How does a binder cover a greasy patch of loops without mishandling the polar groups around it? That is the problem posed by this site on a PPM-type phosphatase domain-containing protein from Acidobacteriota. Leucine, proline and phenylalanine side chains lie beside glycines whose backbone is open to contact, while nearby helices supply an arginine and a glutamate. The binder is a nanobody, which can meet this surface with both its CDR loops and its framework.

The target sequence, possibly one domain of the full protein: MQLPFPRKKKSLAPAAPQPAPIAVPRMNEAEMAAVYHGKRIGGDFYDFLRVSPHVVLFGLLDVAGRHQENQTIVSAAQKTFRTMGTELFSGDDINESNAMLELSLQLNRTIMQTAGGVRSCPAFVGAYNDLLGTVCYSNAGHTPALLRDHTGITQLPATGLPFGLFSHVTHDAPTAALEAGAALLLVSRGVTEGKCRGEEFGLERVEKALEKATLSNAEQLCGKILDSVEQFMCAPPTHNDVTALALVRLSAAKAASA

The starting nanobody: QVQLQESGGGLVQPGGSLRLSCAASGTNIRNDVMGWYRQAPGKERELVASILNPRLIHYAESVEGRFTISRDNVKNTLYLQMNSLKPEDTAMYYCRDVDKESWGQGTQVTVSS

Co-folded model of the target and the binder:
Amino acid sequence: MQLPFPRKKKSLAPAAPQPAPIAVPRMNEAEMAAVYHGKRIGGDFYDFLRVSPHVVLFGLLDVAGRHQENQTIVSAAQKTFRTMGTELFSGDDINESNAMLELSLQLNRTIMQTAGGVRSCPAFVGAYNDLLGTVCYSNAGHTPALLRDHTGITQLPATGLPFGLFSHVTHDAPTAALEAGAALLLVSRGVTEGKCRGEEFGLERVEKALEKATLSNAEQLCGKILDSVEQFMCAPPTHNDVTALALVRLSAAKAASA
Amino acid sequence: QVQLQESGGGLVQPGGSLRLSCAASGTNIRNDVMGWYRQAPGKERELVASILNPRLIHYAESVEGRFTISRDNVKNTLYLQMNSLKPEDTAMYYCRDVDKESWGQGTQVTVSS
């Protein structure tokens, strides 16, 4: 199912696609997906990386503005994410919070070095542990992630400043439970700042869309969220791409059939 | 149309105080990373302080303990309280919405005996 841009607008479909889709690691009890819509070289970037039999790393970066050098920043961040993510999370007896803090420090240093210390890179980086049913995460100035479970929706707000602004910052790396049947949703600022007639879509509308969504398919969930903001907007976003990333933990019945 | 308008600069003696204001219009700044930057003659622009919320604030080492950044979400205004001013603080001070990459036009602070 595709959601077209409104026909009465003068905007064009994206001229260049986002970089090639990143392979999603196979998981028995969970699905991850990301969906991206962009018209220009934006700063939105996501990645997934299995780093151990029970841990999959995921991240969404939202480099501010539209700059040609954003691709250089994204490439450097991806390399650090994969290289350091593998190194920090692949050993035995890992303290996930310490590993996430160190990964965050390395990402910050990489972005500072690449962008000269003047570019903001909001990011959410997480480690899903399928043995524990948990997500250890760092939210570096990113839009609050939304966790929907049987108790409702909980926001996972920023735990630190965006990457790329200061060389010596400390980030917190808390852990959230992800129950069977629950979902974690990340959206880029392009989603919450989507506008029509001066009104932003806002995180509240994302929450309402998440409340109504079926949590059985991660890609479908992302698509539904992006459909909602695109139906709201009078014109395509002018500053940032629209990206959603979802982690869905399957119910016991669904997980058995997977 | 994001507009950021700084005010509160001026000439002050060493040891004095100033309070800079940055009124934002055309956007809501309450959920944004906001910053104060400064540029002395012949030097590059540098970050002085930034705030996401009251628990997530950072200061440059050169101003820590003397400067305080704050935000009034009702007035949609960013502040920089500058105490114990030194000649080295002389610069054009800029307000920035870091997330929207928007800059104010600057307000001059001159610390001179």

Residues are numbered sequentially along each chain, not by an antibody scheme. All structures and outcomes here are computed: a prediction of the interface, not an experiment, decides how each variant ranks.

What happens when L56F puts an aromatic ring into the nanobody's CDR2?

The variant ranks about level with the starting design, which remains the best design so far. L56 lies against target A158, T159 and G160. Phenylalanine covers the same stretch and also reaches target L161, so there seems to be room for a larger hydrophobic side chain, though the extra contact brings no predicted benefit.

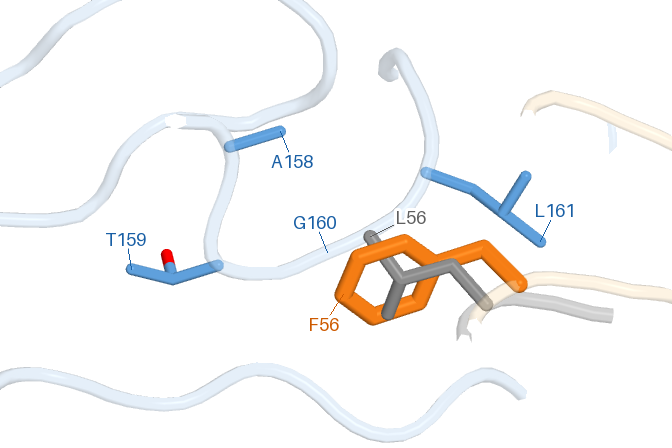
L56F beside target A158, T159, G160 and L161, with the old side chain in gray, the new one in orange and target residues in blue. Only one of the repeated predictions is pictured each time, with dashes for its possible hydrogen bonds; only those that persist from model to model count as bonds in the text.

How does L56A/H58W fare, shrinking one CDR2 side chain while enlarging another?

It ranks lower than the start. Binder L56 had covered target A158 to G160 and H58 had rested on target F166, but the variant cannot be placed reliably. Alanine may leave a gap, or tryptophan may crowd its surroundings; with both swaps made together, neither can be singled out.

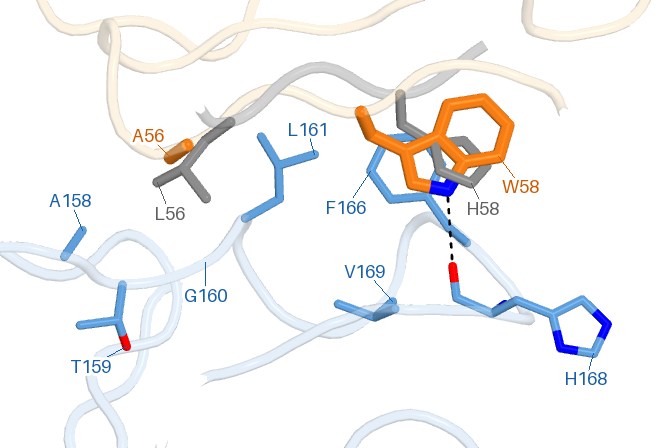
L56A/H58W with target A158 to L161, F166, H168 and V169.

What about D32G/R96H, which replaces charged residues in CDR1 and CDR3?

The pair gives a predicted loss. In the starting design, D32 forms a salt bridge with target R189, while also lying near the like charge of target E193, and R96 hydrogen-bonds to the backbone of target V118. Glycine cannot make the bridge, and histidine has less reach than arginine. Either could matter, but the variant's pose is too uncertain to tell.

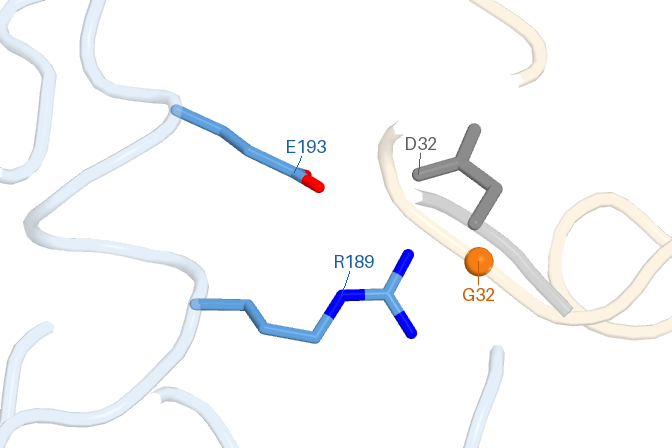
D32G near target R189 and E193.

What does V33R do in CDR1?

This swap ranks lower, and the start stays in place. V33 sits against target P162, a small hydrophobic side chain meeting a nonpolar ring. No dependable pose emerges for arginine, which is plausibly too long and too polar for that spot.

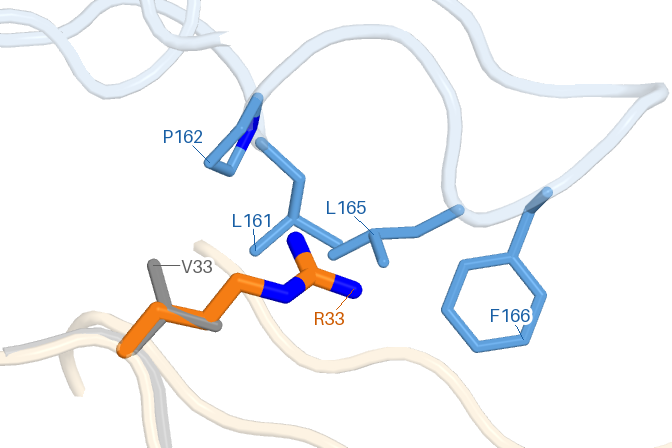
V33R laid onto the earlier design's pose, with target L161, P162, L165 and F166.

How does the framework respond to a negative charge from S50D?

The result is a predicted loss. Binder S50 lies against the ring of target F166, and with aspartate there the binding arrangement becomes uncertain. A likely reason is that a carboxylate must shed water to approach a hydrophobic surface that offers little in return.

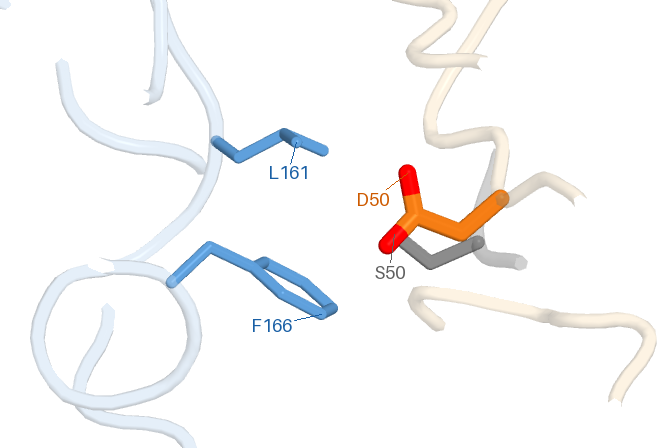
S50D beside target L161 and F166.

What if R96F trades the CDR3 arginine for a phenyl ring?

The variant ranks below the start. Phenylalanine has no side-chain donor to replace the hydrogen bond from R96 to the backbone of target V118, and its own contacts cannot be assigned with confidence. Together with D32G/R96H, this suggests that arginine's reach or polarity suits the starting interface better than a ring does.

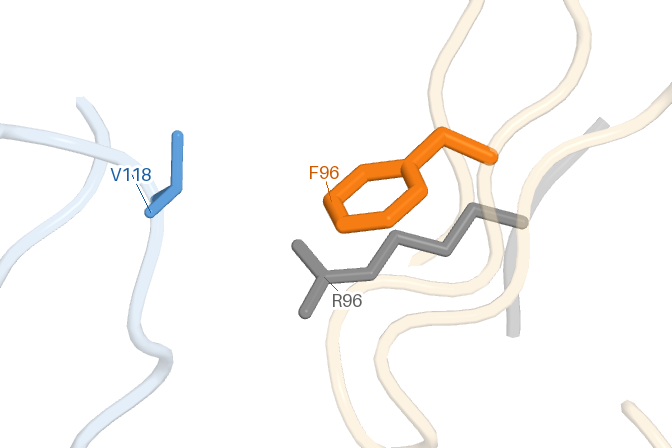
R96F next to target V118.

How does a positive charge from S50K play out in the framework?

It brings a predicted loss. Serine's contact with target F166 gives way to a complex with no well-defined pose. Since aspartate also ranks lower here, the trouble is probably added bulk or charge of either sign near the hydrophobic patch.

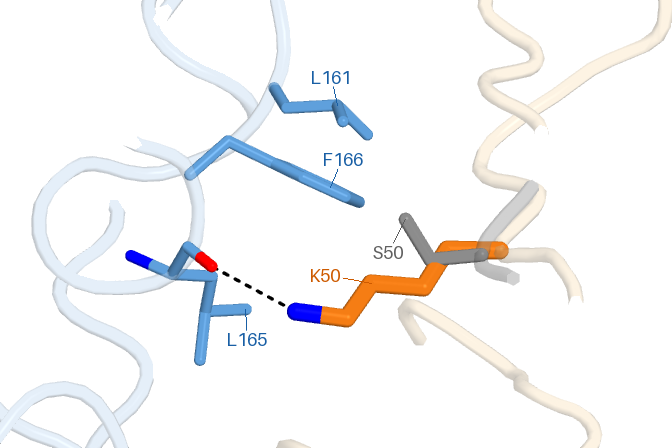
S50K with target L161, L165 and F166.

What follows when L52G removes a side chain from CDR2?

The design ranks lower than the start. L52 only grazes target G141, A158, G160 and L161, and the glycine variant has no trustworthy placement, so contacts explain little. The leucine may help shape CDR2, or glycine may make the loop too flexible.

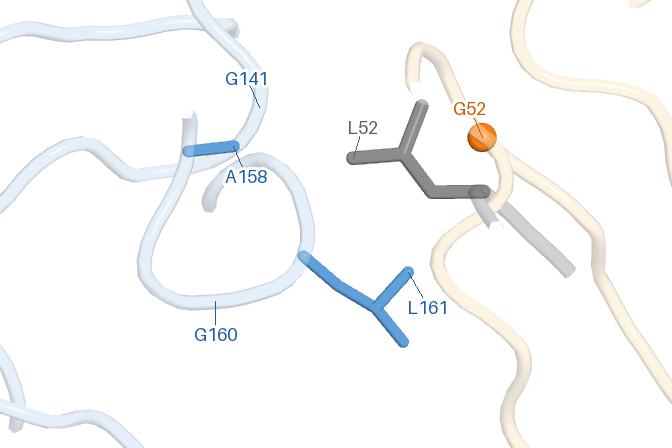
L52G among target G141, A158, G160 and L161.

What is the effect of D99N/E101G, which takes two acids out of CDR3?

A loss is predicted, so the start is still the best design so far. D99 had formed a salt bridge with target R189, while E101 had formed one with target R119 and hydrogen-bonded to target H67. Neither replacement can make a salt bridge, and glycine also gives up E101's side-chain packing on H67. The new pose is unresolved, and this variant does not separate the swaps.

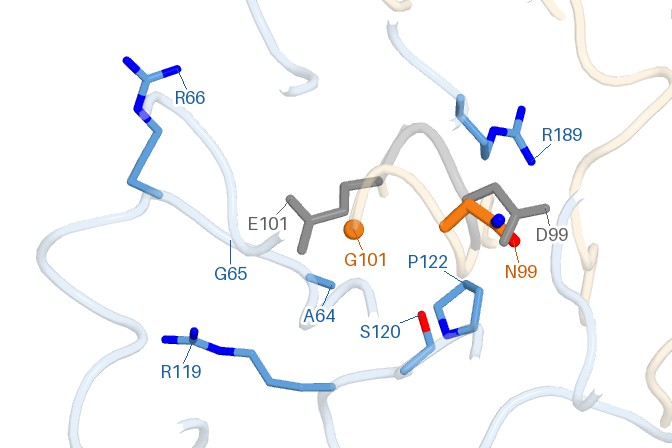
D99N/E101G with target A64, G65, R66, R119, S120, P122 and R189.

Where does V98Q, a longer and more polar residue in CDR3, leave the design?

It ranks higher and becomes the best design so far. Glutamine lies against target L165 just as valine did, but contacts shift elsewhere. Binder L47 now meets L165, H58 hydrogen-bonds to the backbone of target H168, and the backbone of D99 bonds to target R189.

Meanwhile, binder D32 loses its salt bridge with R189, and binder K100 loses both its bridge with target E193 and its unfavorable closeness to R189. The predicted gain may therefore come from a resettling of the interface more than from glutamine's own contact.

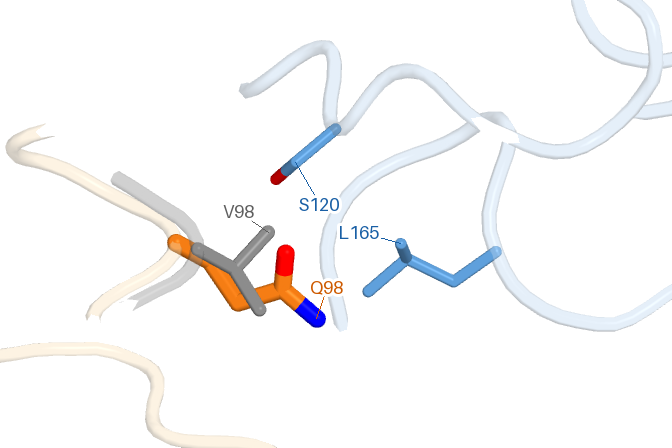
V98Q beside target S120 and L165.

With Q98 carried forward, what does L56I/D99N do to CDR2 and CDR3?

The pair delivers a predicted gain, and both swaps are kept. I56 holds leucine's contacts with target A158 to G160 and adds L161. N99 still leans on target R189, though the backbone hydrogen bond is absent in this model.

Isoleucine's branching may fit the loop better, or a neutral amide may suit a position that no longer makes a salt bridge. Neither swap can take the credit alone, and L56F shows that merely reaching L161 need not help.

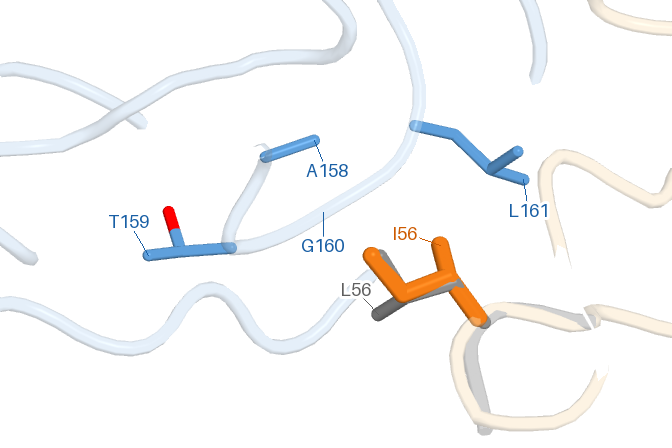
L56I against target A158, T159, G160 and L161.

How much difference does V33I make by adding a single carbon in CDR1?

It causes a large predicted loss and is not kept. Valine's contact with target P162 is replaced by a complex that cannot be modelled with confidence. Isoleucine is hydrophobic too, so this result and V33R together point to a tight limit on size or shape at position 33.

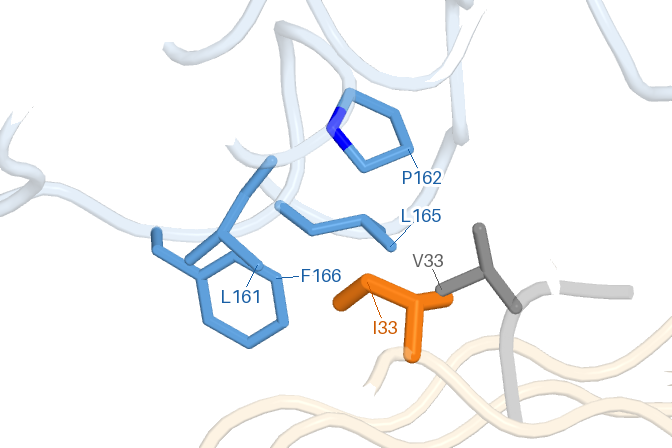
V33I with target L161, P162, L165 and F166.

What happens when H58G strips the imidazole from CDR2?

The variant ranks far higher and takes over as the best design so far. H58 had touched target F166 and V169 and hydrogen-bonded to the backbone of H168, whereas glycine only brushes target L161 and F166. Binder R96 also loses its bond to target V118, and binder E101 its contact with target A64.

These lost contacts do not explain the gain. Perhaps removing the ring lets the nanobody seat more comfortably, or glycine allows a better backbone shape. Either idea is compatible with the lower rank of L56A/H58W.

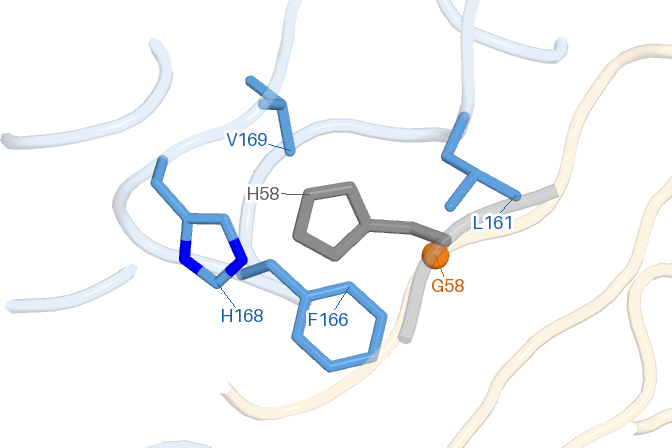
H58G near target L161, F166, H168 and V169.

On that background, how does I56Q fare with an amide in CDR2?

It ranks lower, so isoleucine stays. Q56 makes a hydrogen bond to the backbone of target G160 and still touches that residue, but it gives up I56's contacts with A158, T159 and L161. Broad nonpolar coverage of this loop appears to be worth more than the new bond.

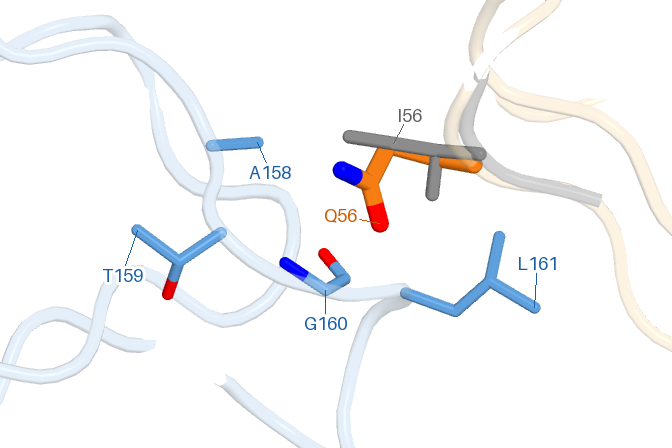
I56Q beside target A158, T159, G160 and L161.

What does a hydrophobic framework swap, S50I, produce?

A predicted loss, which leaves serine in place. S50 touches target L161 and F166, and isoleucine keeps both while adding L165. With aspartate, lysine and isoleucine all ranking lower, the simplest inference is that this position needs a small side chain, even when a larger one matches the greasy surface.

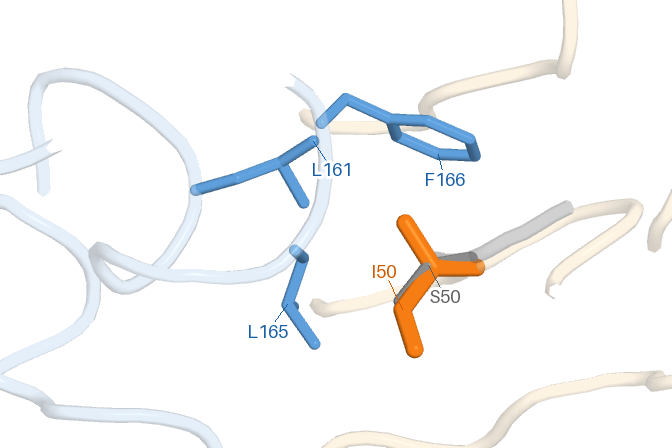
S50I with target L161, L165 and F166.

What if Q98V returns CDR3 position 98 to its original valine?

The ranking is essentially unchanged, and the best design so far keeps glutamine. By now Q98 makes only glancing contact with target V118, S120, L165 and R189, and valine likewise skims S120 and L165. Glutamine's earlier advantage thus seems to depend on the rest of the design.

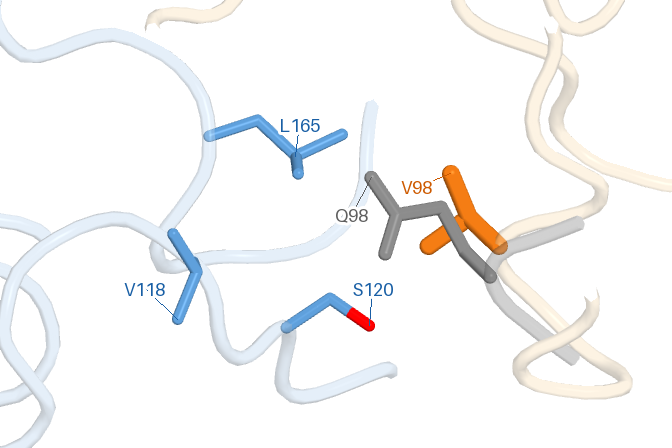
Q98V near target V118, S120 and L165.

Which design ranks highest overall?

It is L56I/H58G/V98Q/D99N, which ranks far above the start and has a confidently predicted interface.

Its sequence: QVQLQESGGGLVQPGGSLRLSCAASGTNIRNDVMGWYRQAPGKERELVASILNPRIIGYAESVEGRFTISRDNVKNTLYLQMNSLKPEDTAMYYCRDQNKESWGQGTQVTVSS

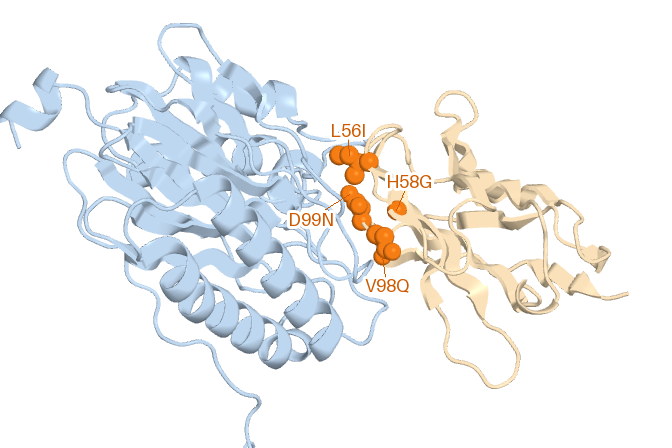
The whole final complex, with the target in pale blue, the binder in pale orange and the side chains that differ from the start as orange spheres.

What does this target want from a binder?

The predictions favor a closely fitted, largely nonpolar surface over the target loop from A158 to F166. Binder I56 covers A158 to L161, V33 meets P162, S50 lies against L161 and F166, and L47 touches L165 and F166. Around this core, binder Y37 rests on target V118, while the backbones of binder Y59 and N99 hydrogen-bond to target H168 and R189, respectively. The roles of Y37, L47 and Y59 rest on modelled contacts alone, since no variant changes them.

In the binder, the favored choices are valine at 33, a small serine at 50, a sizeable hydrophobic residue at 56 and glycine at 58, with leucine retained at 52. Position 99 can be neutral, at least alongside I56, and position 98 accepts glutamine or valine in the final setting. Arginine is preferred at 96 in the starting design, although its hydrogen bond is later lost.

The predictions disfavor extra bulk at 33, bulk or charge at 50, glycine at 52, and trading nonpolar coverage at 56 for a hydrogen bond. At this site they appear to reward side chains of a fitting size more than additional contacts.